Designing a minibinder against a hydrogenase maturation protease

The target is a hydrogenase maturation protease from Thermoplasmata. Its binding site spans helices and loops, with hydrophobic side chains lying beside acidic ones.

Target sequence: MSKIIVGVGNPLLGNDGIGIIIADMLRDMFKDIYYDIKIESSMAGGIEICEMIAGFDFAIIIDAYMGENEGNVRELSIDEYEGRVSHDVNFASAYNTLKNYIKMPELRIIGIEISDVDFGEISEEVKKAIPVVLNKIEEIMREKNACRES

The starting minibinder has 64 residues and meets this site with two helices: HKTIKEQLREFIKQTEDALAATEAQIKALIESGDKSDAGRKLLKRLKARKDSYIWALKILRPLQ

The predicted pose of the binder on its target:
Amino acid sequence: MSKIIVGVGNPLLGNDGIGIIIADMLRDMFKDIYYDIKIESSMAGGIEICEMIAGFDFAIIIDAYMGENEGNVRELSIDEYEGRVSHDVNFASAYNTLKNYIKMPELRIIGIEISDVDFGEISEEVKKAIPVVLNKIEEIMREKNACRES
Amino acid sequence: HKTIKEQLREFIKQTEDALAATEAQIKALIESGDKSDAGRKLLKRLKARKDSYIWALKILRPLQ
């Protein structure tokens, strides 16, 4: 089972860089544990993400979304993700269209709620999200390895 | 209520519009003469975005 994790964000915009930070941490944590996983960092959105994940069996997207409860972590549906973060062409439209014609992965989206996007460092509330996201990703990875045996 | 083919055609049109807008941004950036590191990074990003639209259209246009 080929797997990809994509951390998405803009490292110049403080909290909006959190997905990239987490991807960098995962790359170090997983380098000697998982051999069939690709970990990418990207400032891209929409169709660019679809191109990056196309052909994989499984994908995790890690991204920020705007809201009032800074630091909150939850798993998003595609419709929720499209409504919160879009840079160009609608990601949900691209993914749902492409999957009818080419191999697109089973998709899990982990969102980190942020309240602003300013220059500077990530906030203390967003920093507190990091261990929560890492634990959720580790949970997902255990589930996917267990499903291989069934 | 839309059919799968209607959804495909709408997505293709949307992507064609995005491609045209991105090509215009690339042209404007080149014509501006911006040679800063920020300008070079932006140009790389716009070209990557353009390539992704072309990738999707190459797959989808024949199927509409």
């Amino acid at each position: 089972m080929s797997k990809i994790i994509v951390g998405v964000g803009n490292p110049l915009l403080g909290n909006d860089g959190i997905g990239i930070i987490i991807a960098d941490m995962l790359r170090d944590m997983f380098k000697d544990i998982y051999y069939d996983i690709k970990i990418e960092s990207s400032m891209a959105g929409g169709i660019e993400i679809c191109e990056m994940i196309a052909g994989f069996d499984f994908a995790i997207i890690i991204d920020a979304y705007m809201g009032e409860n800074e630091g909150n972590v939850r798993e998003l549906s595609i419709d929720e993700y499209e409504g919160r973060v879009s840079h160009d062409v609608n990601f949900a439209s691209a993914y749902n269209t492409l999957k009818n014609y080419i191999k697109m992965p089973e998709l899990r989206i982990i969102g980190i709620e942020i309240s602003d996007v300013d220059f500077g460092e990530i906030s203390e509330e967003v920093k507190k999200a990091i261990p929560v996201v890492l634990n959720k990703i580790e949970e997902i990875m255990r589930e996917k390895n267990a499903c291989r045996e069934s | 209520h839309k059919t799968i083919k209607e959804q495909l055609r709408e997505f293709i049109k949307q992507t064609e519009d995005a491609l045209a807008a991105t090509e215009a941004q690339i042209k404007a950036l080149i014509e501006s003469g911006d040679k800063s590191d920020a300008g070079r990074k932006l140009l790389k990003r716009l070209k990557a975005r353009k390539d992704s639209y072309i990738w999707a259209l190459k797959i989808l246009r024949p199927l509409q």

All structures and binding outcomes here are computed rather than measured. Each mutant is built on the best design so far. Target residues are always labelled as such, and all others are the binder's.

1. Problem: How does L8V/R45Y rate as a change to binding? Solution: Very harmful, by prediction. V8 still rests against target Y101, and Y45 turns a glancing contact with target M43 into packing and a backbone hydrogen bond. These contacts don't explain the drop.

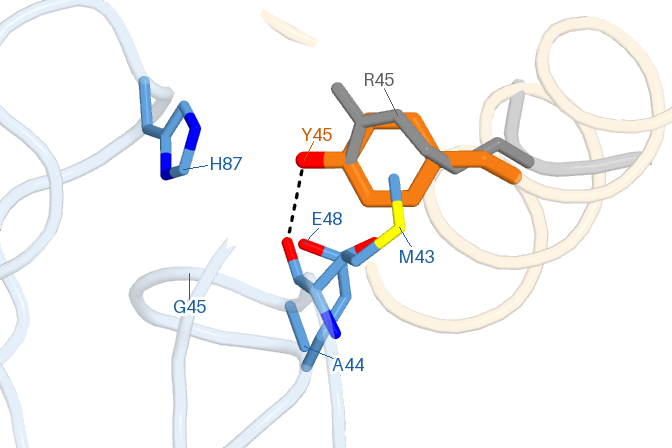
R45Y near target M43 and E48, with the old side chain gray, the new one orange and target residues blue. Only one of the repeated predictions is pictured each time, with dashes for its possible hydrogen bonds; the description keeps to bonds found in a majority of the models.

2. Problem: Would R49H/L60I be preferred over the starting design? Solution: No, it is predicted to bind far worse. H49 loses arginine's backbone hydrogen bond to target E48, and I60 only grazes target L98 and Y101, where leucine packs. New contacts from F11, Q14 and I59 apparently cannot compensate.

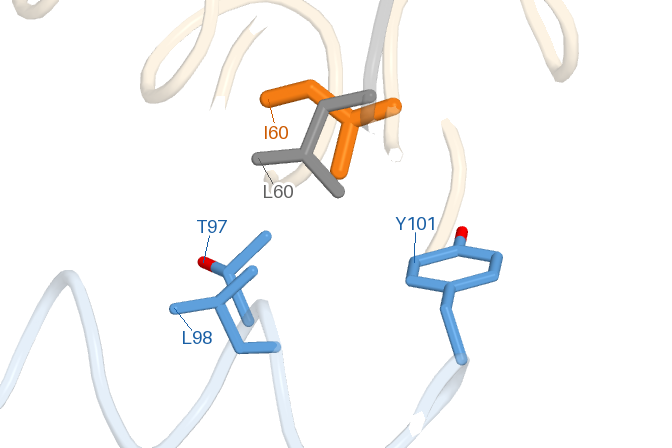
L60I beside target T97, L98 and Y101.

3. Problem: In brief, what does F11Q/R49E do to binding? Solution: A steep predicted decline, with no reliable bound structure. Polar glutamine replaces a ring that covers target I47, V89, S93, A94 and T97, while E49 would bring negative charge toward target E48. Either could be costly.

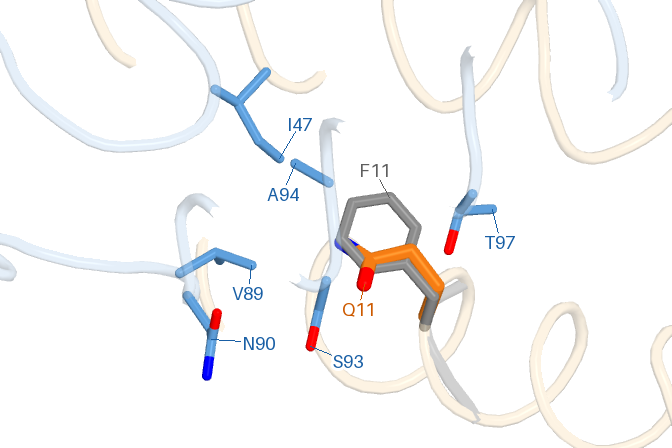
F11Q laid onto the earlier design's pose, with target I47, V89, A94 and T97.

4. Problem: Is binding worse or better with R49W/S52E? Solution: Far worse in the prediction, which cannot place the binder with confidence. The original residues hydrogen-bond to target E48 and E51. Glutamate may repel that acidic pair, and tryptophan may crowd it.

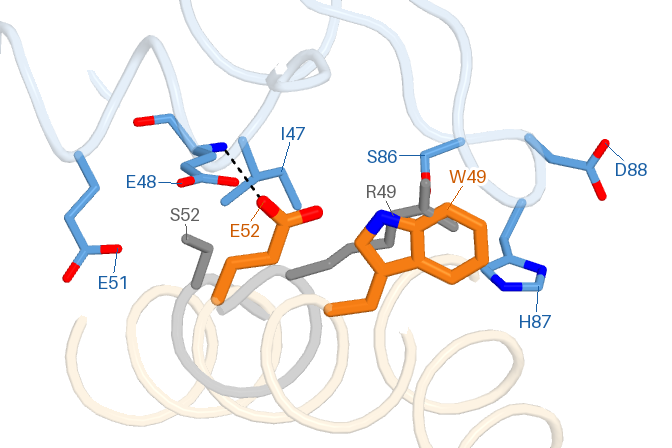
R49W/S52E near target I47, E48, E51 and D88.

5. Problem: How does I4K/F11L rate? Solution: Beneficial, by prediction, and both changes carry forward. K4 packs against target N100, which isoleucine only brushes. L11 keeps target V89, A94 and T97 but gives up target I47 and S93. Elsewhere, R49 gains a salt bridge to target E48, and L60 loses its packing on target Y101. Neither change can be credited alone.

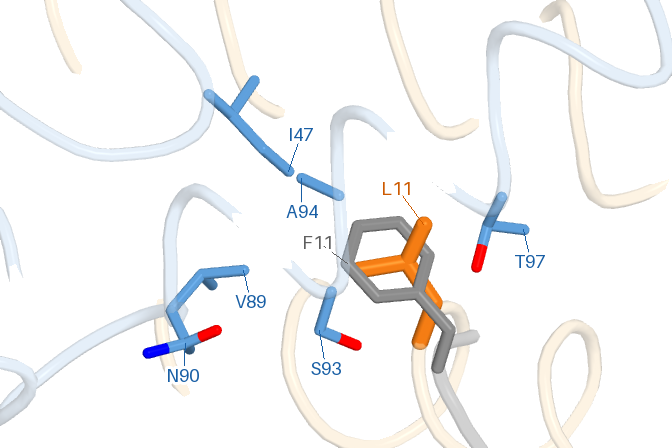
F11L among target I47, V89, S93, A94 and T97.

6. Problem: Would T15L/S52M be preferred over the best design so far? Solution: No, predicted binding is much weaker, and the bound position is uncertain. T15 and S52 both sit against target I47, where larger side chains may not fit. Methionine also lacks the hydroxyl that bonds to target E51.

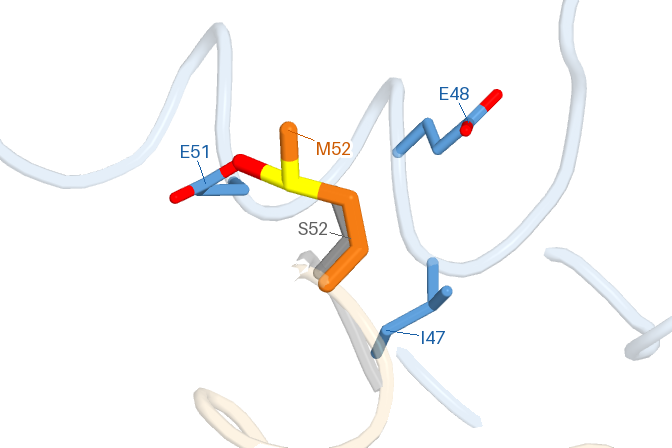
S52M beside target I47, E48 and E51.

7. Problem: What is the binding consequence of L11Q/W55R? Solution: A large predicted decline, without a dependable pose. W55 spans target I47, C50, E51, A54, L98 and I102, and L11 covers the patch around target A94. Making both polar probably sacrifices much of the buried hydrophobic surface.

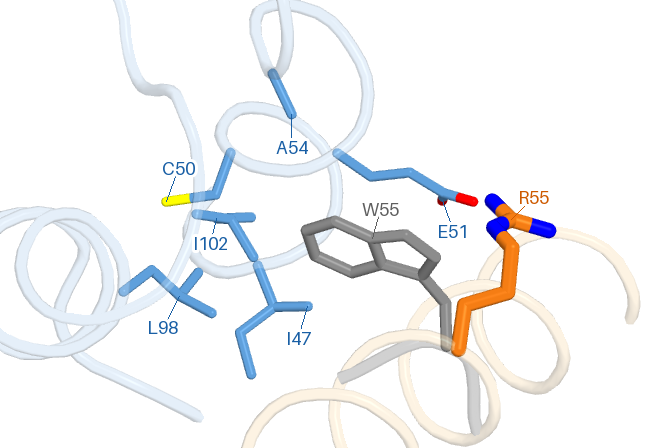
W55R laid onto the earlier design's pose, with target I47, C50, E51, A54, L98 and I102.

8. Problem: Is binding worse or better with Q7T/A48E? Solution: Worse, as modelled. The shorter T7 still brushes target T97 but no longer reaches target N100, which also loses its packing with K4. The binder's new E48 lies near the target's E48, so charge repulsion may contribute.

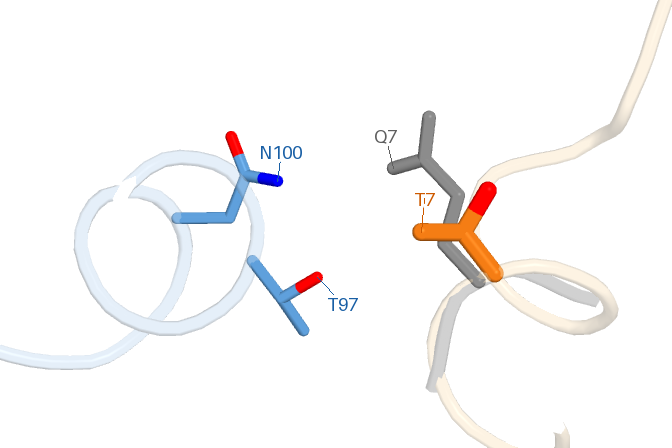
Q7T near target T97 and N100.

9. Problem: How does T15F/A48Y rate for binding? Solution: It is expected to be very harmful. F15 reaches beyond target I47 to target V89 and A94, Y48 settles against target E48, and L60 regains target Y101. However, W55 loses target I47 and K4 loses target N100, suggesting that the added rings disturb the existing fit.

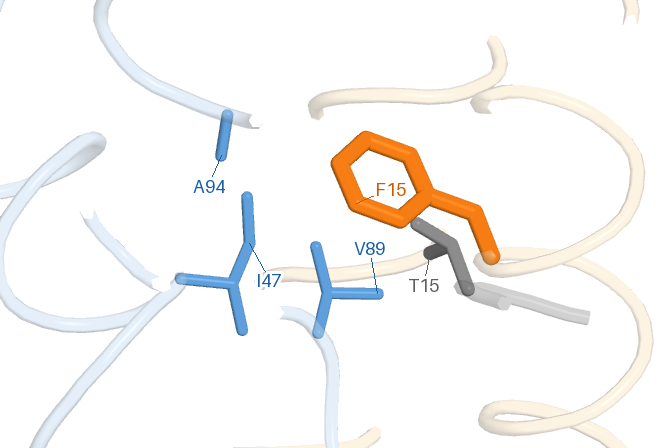
T15F beside target I47, V89 and A94.

10. Problem: Would L11V/W55K be preferred for engaging the target? Solution: No, it is predicted to bind much worse, and no convincing complex emerges. Valine has less reach toward target V89, A94 and T97. Lysine could in principle pair with target E51, but probably cannot replace tryptophan's broad ring.

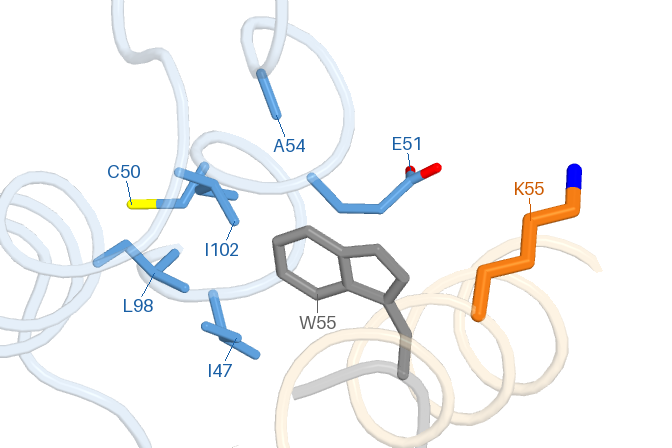
W55K among target I47, E51, L98 and I102.

11. Problem: What is predicted for binding with Q14S/S52A? Solution: Decline. Position 14 makes only light contacts near target V89 either way. A52 stays against target I47, E48 and E51 but cannot hydrogen-bond to the last, a plausible source of the loss.

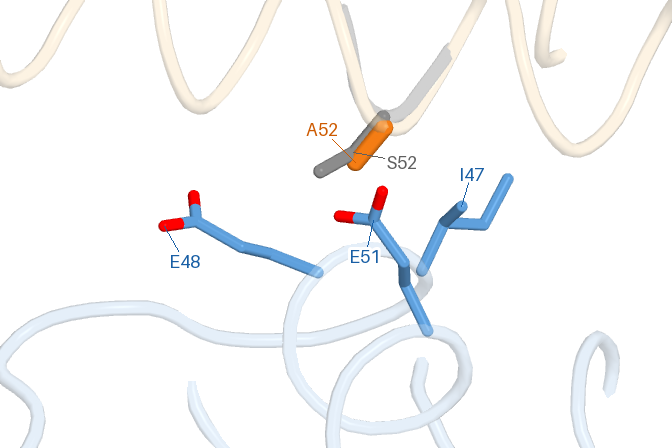
S52A beside target I47, E48 and E51.

12. Problem: Is binding worse or better with L8V/A56S? Solution: Much worse, by prediction. V8 keeps target Y101 and S56 keeps target I47, but K4 leaves target N100 and the R49 salt bridge breaks. A hydroxyl may suit hydrophobic target I47 poorly, though L8V, shared with the first mutant, is also suspect.

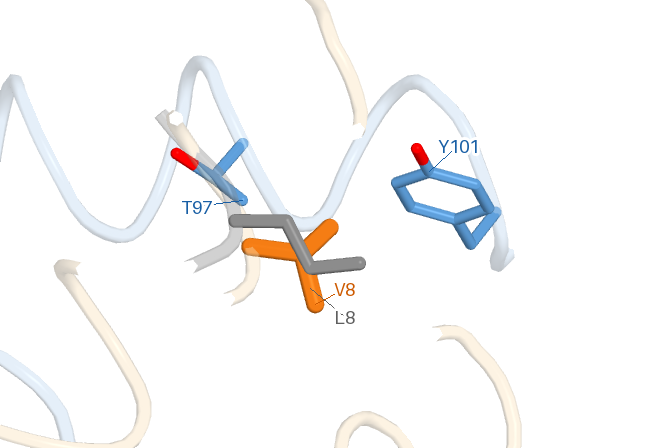
L8V near target T97 and Y101.

13. Problem: How does R45G/S52G rate? Solution: Very harmful to predicted binding. G45 loses a faint contact with target M43. G52 gives up serine's packing and its hydrogen bond to target E51, and W55 slips off target I47. Two flexible glycines may also destabilize the second helix.

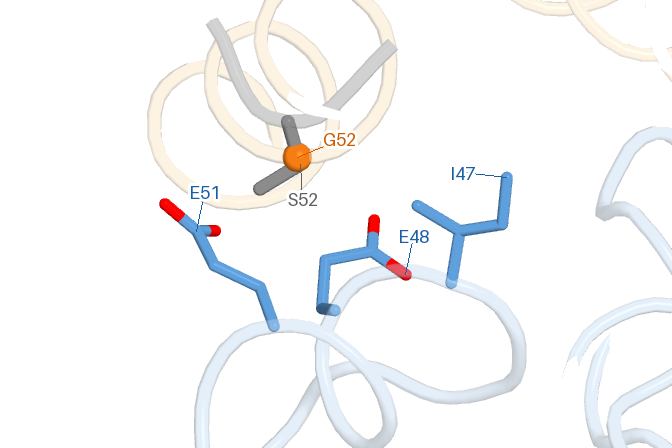
S52G beside target I47, E48 and E51.

14. Problem: Would K41A/L63N be preferred over the best design so far? Solution: Yes, it is predicted to bind better, and both changes are kept. Position 41 has no stable target contact before or after, and N63 lies against target Y101 as leucine does. I59 gains target L98, while Y53 loses its hydrogen bond to target D88. Alanine may favor the helix and asparagine may suit the chain's end, but the contacts leave the cause open.

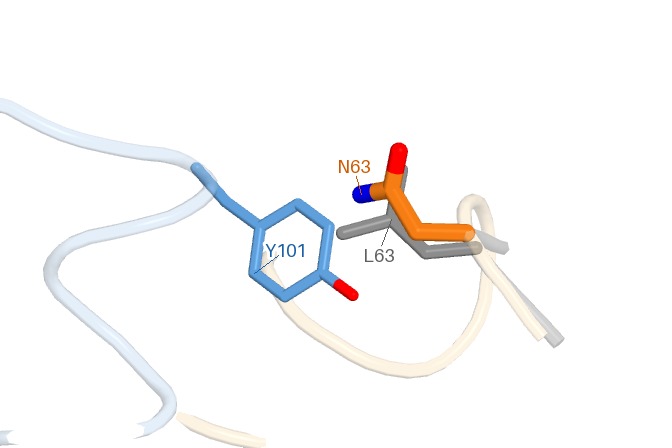
L63N beside target Y101.

15. Problem: In brief, what does A24Q/A28E do to binding? Solution: A sharp predicted decline. Neither position in the first helix holds a contact with the target in either design. N63 loses its packing on target Y101, but the contacts offer no clear reason for so large an effect.

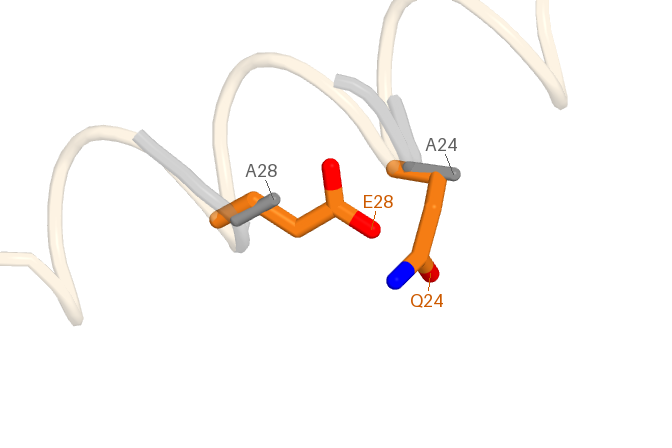
A24Q/A28E, with no target residue close enough to draw.

16. Problem: Is binding worse or better with Q14D/D51G? Solution: Worse, as computed. Q14 skims target D88, V89 and S93, whereas D14 skims only target V89. Position 51 stays off the interface. S52 picks up target I47 and N63 loses target Y101, hinting at a small shift in fit.

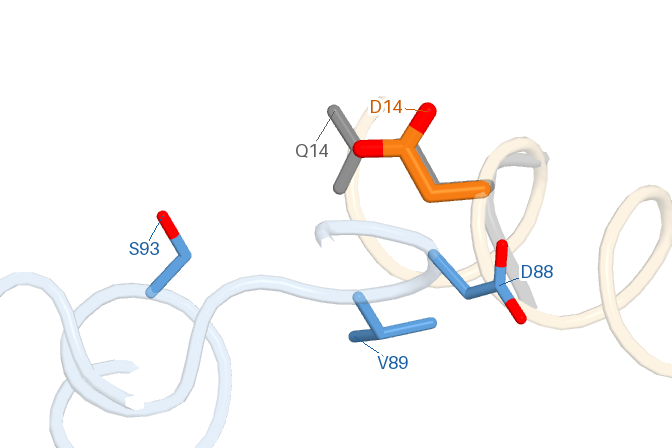
Q14D near target D88, V89 and S93.

17. Problem: How does Q14D/K44E rate? Solution: Neutral, by prediction, so it is not adopted. D14 again only brushes target V89, and position 44 makes no lasting target contact with either charge. Q14D can therefore be tolerated, at least with this partner.

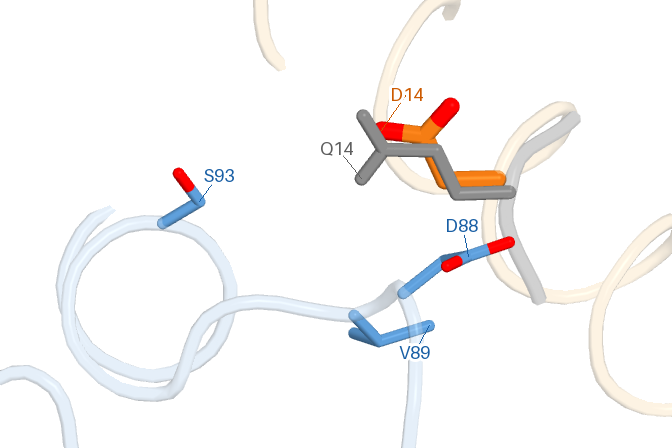
Q14D alongside target D88, V89 and S93.

18. Problem: Would L8E/S52N be preferred for engaging the target? Solution: No, predicted binding is far worse. E8 adds packing on target T97 and a hydrogen bond to target Y101, N52 keeps the bond to target E51, and Y53 regains target D88. Yet T15 loses target I47, and R49 loses its packing and salt bridge with target E48. Those losses, or partly burying glutamate's charge, may outweigh the gains.

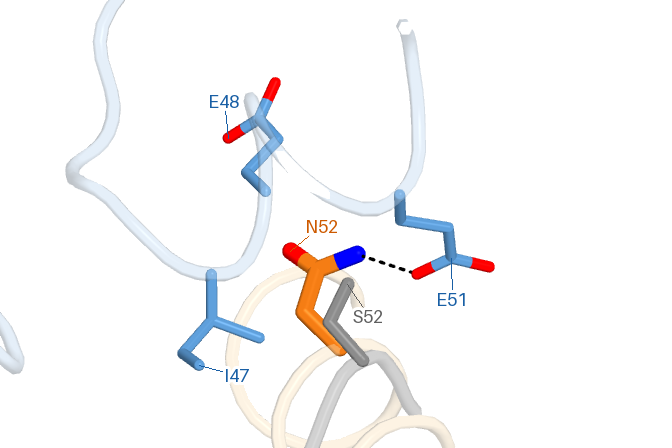
S52N beside target I47, E48 and E51.

19. Problem: What is the binding consequence of A48G/D51G? Solution: Essentially none is predicted, and the mutant is not kept. G48 grazes target E48 as alanine does, G51 has no steady target contact, and S52 gains target I47. Since D51G is tolerated here, the decline with Q14D/D51G may depend on that pairing.

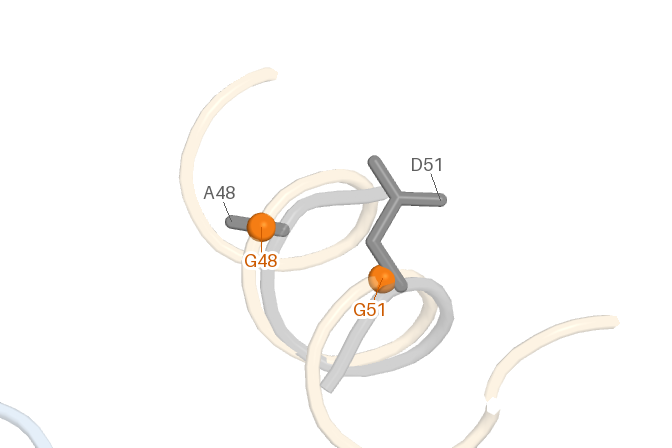
A48G/D51G, with no target residue close enough to draw.

The best design overall carries I4K/F11L/K41A/L63N. It has a confidently modelled interface and is predicted to bind better than the start.

Final sequence: HKTKKEQLRELIKQTEDALAATEAQIKALIESGDKSDAGRALLKRLKARKDSYIWALKILRPNQ

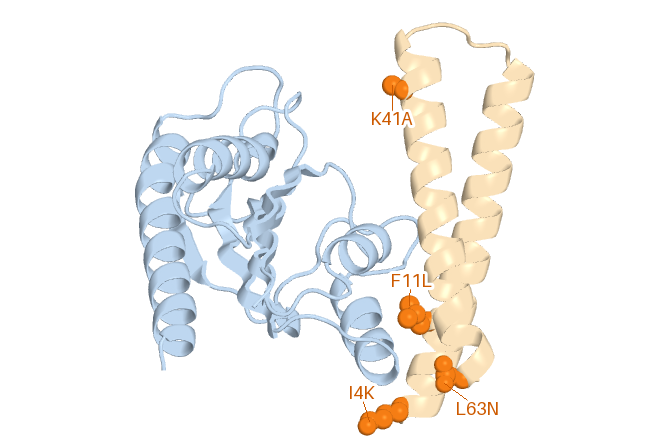
The final complex, with the target pale blue, the binder pale orange and side chains that differ from the start as orange spheres.

What does this target want from a binder? The predictions favor a hydrophobic center, with a broad aromatic W55 spanning target I47, L98 and I102, small T15 and A56 joining Y53 against target I47, and aliphatic I59 and L60 on target L98. On the first helix, they favor leucine at 8 against target Y101 and leucine at 11 against target A94 and T97.

At the acidic edge, they favor a positive R49 for target E48 and a small hydrogen-bond donor, S52, for target E51. Polar K4 and N63 fit the rim at target N100 and Y101. Because every change comes paired with another, these preferences are inferences.

The predictions argue against polar replacements at 11 and 55, bulk at 15, acidic side chains facing target E48 and E51, and replacing L8 or S52. Extra contacts alone are a poor guide, since several mutants gain them while predicted binding falls.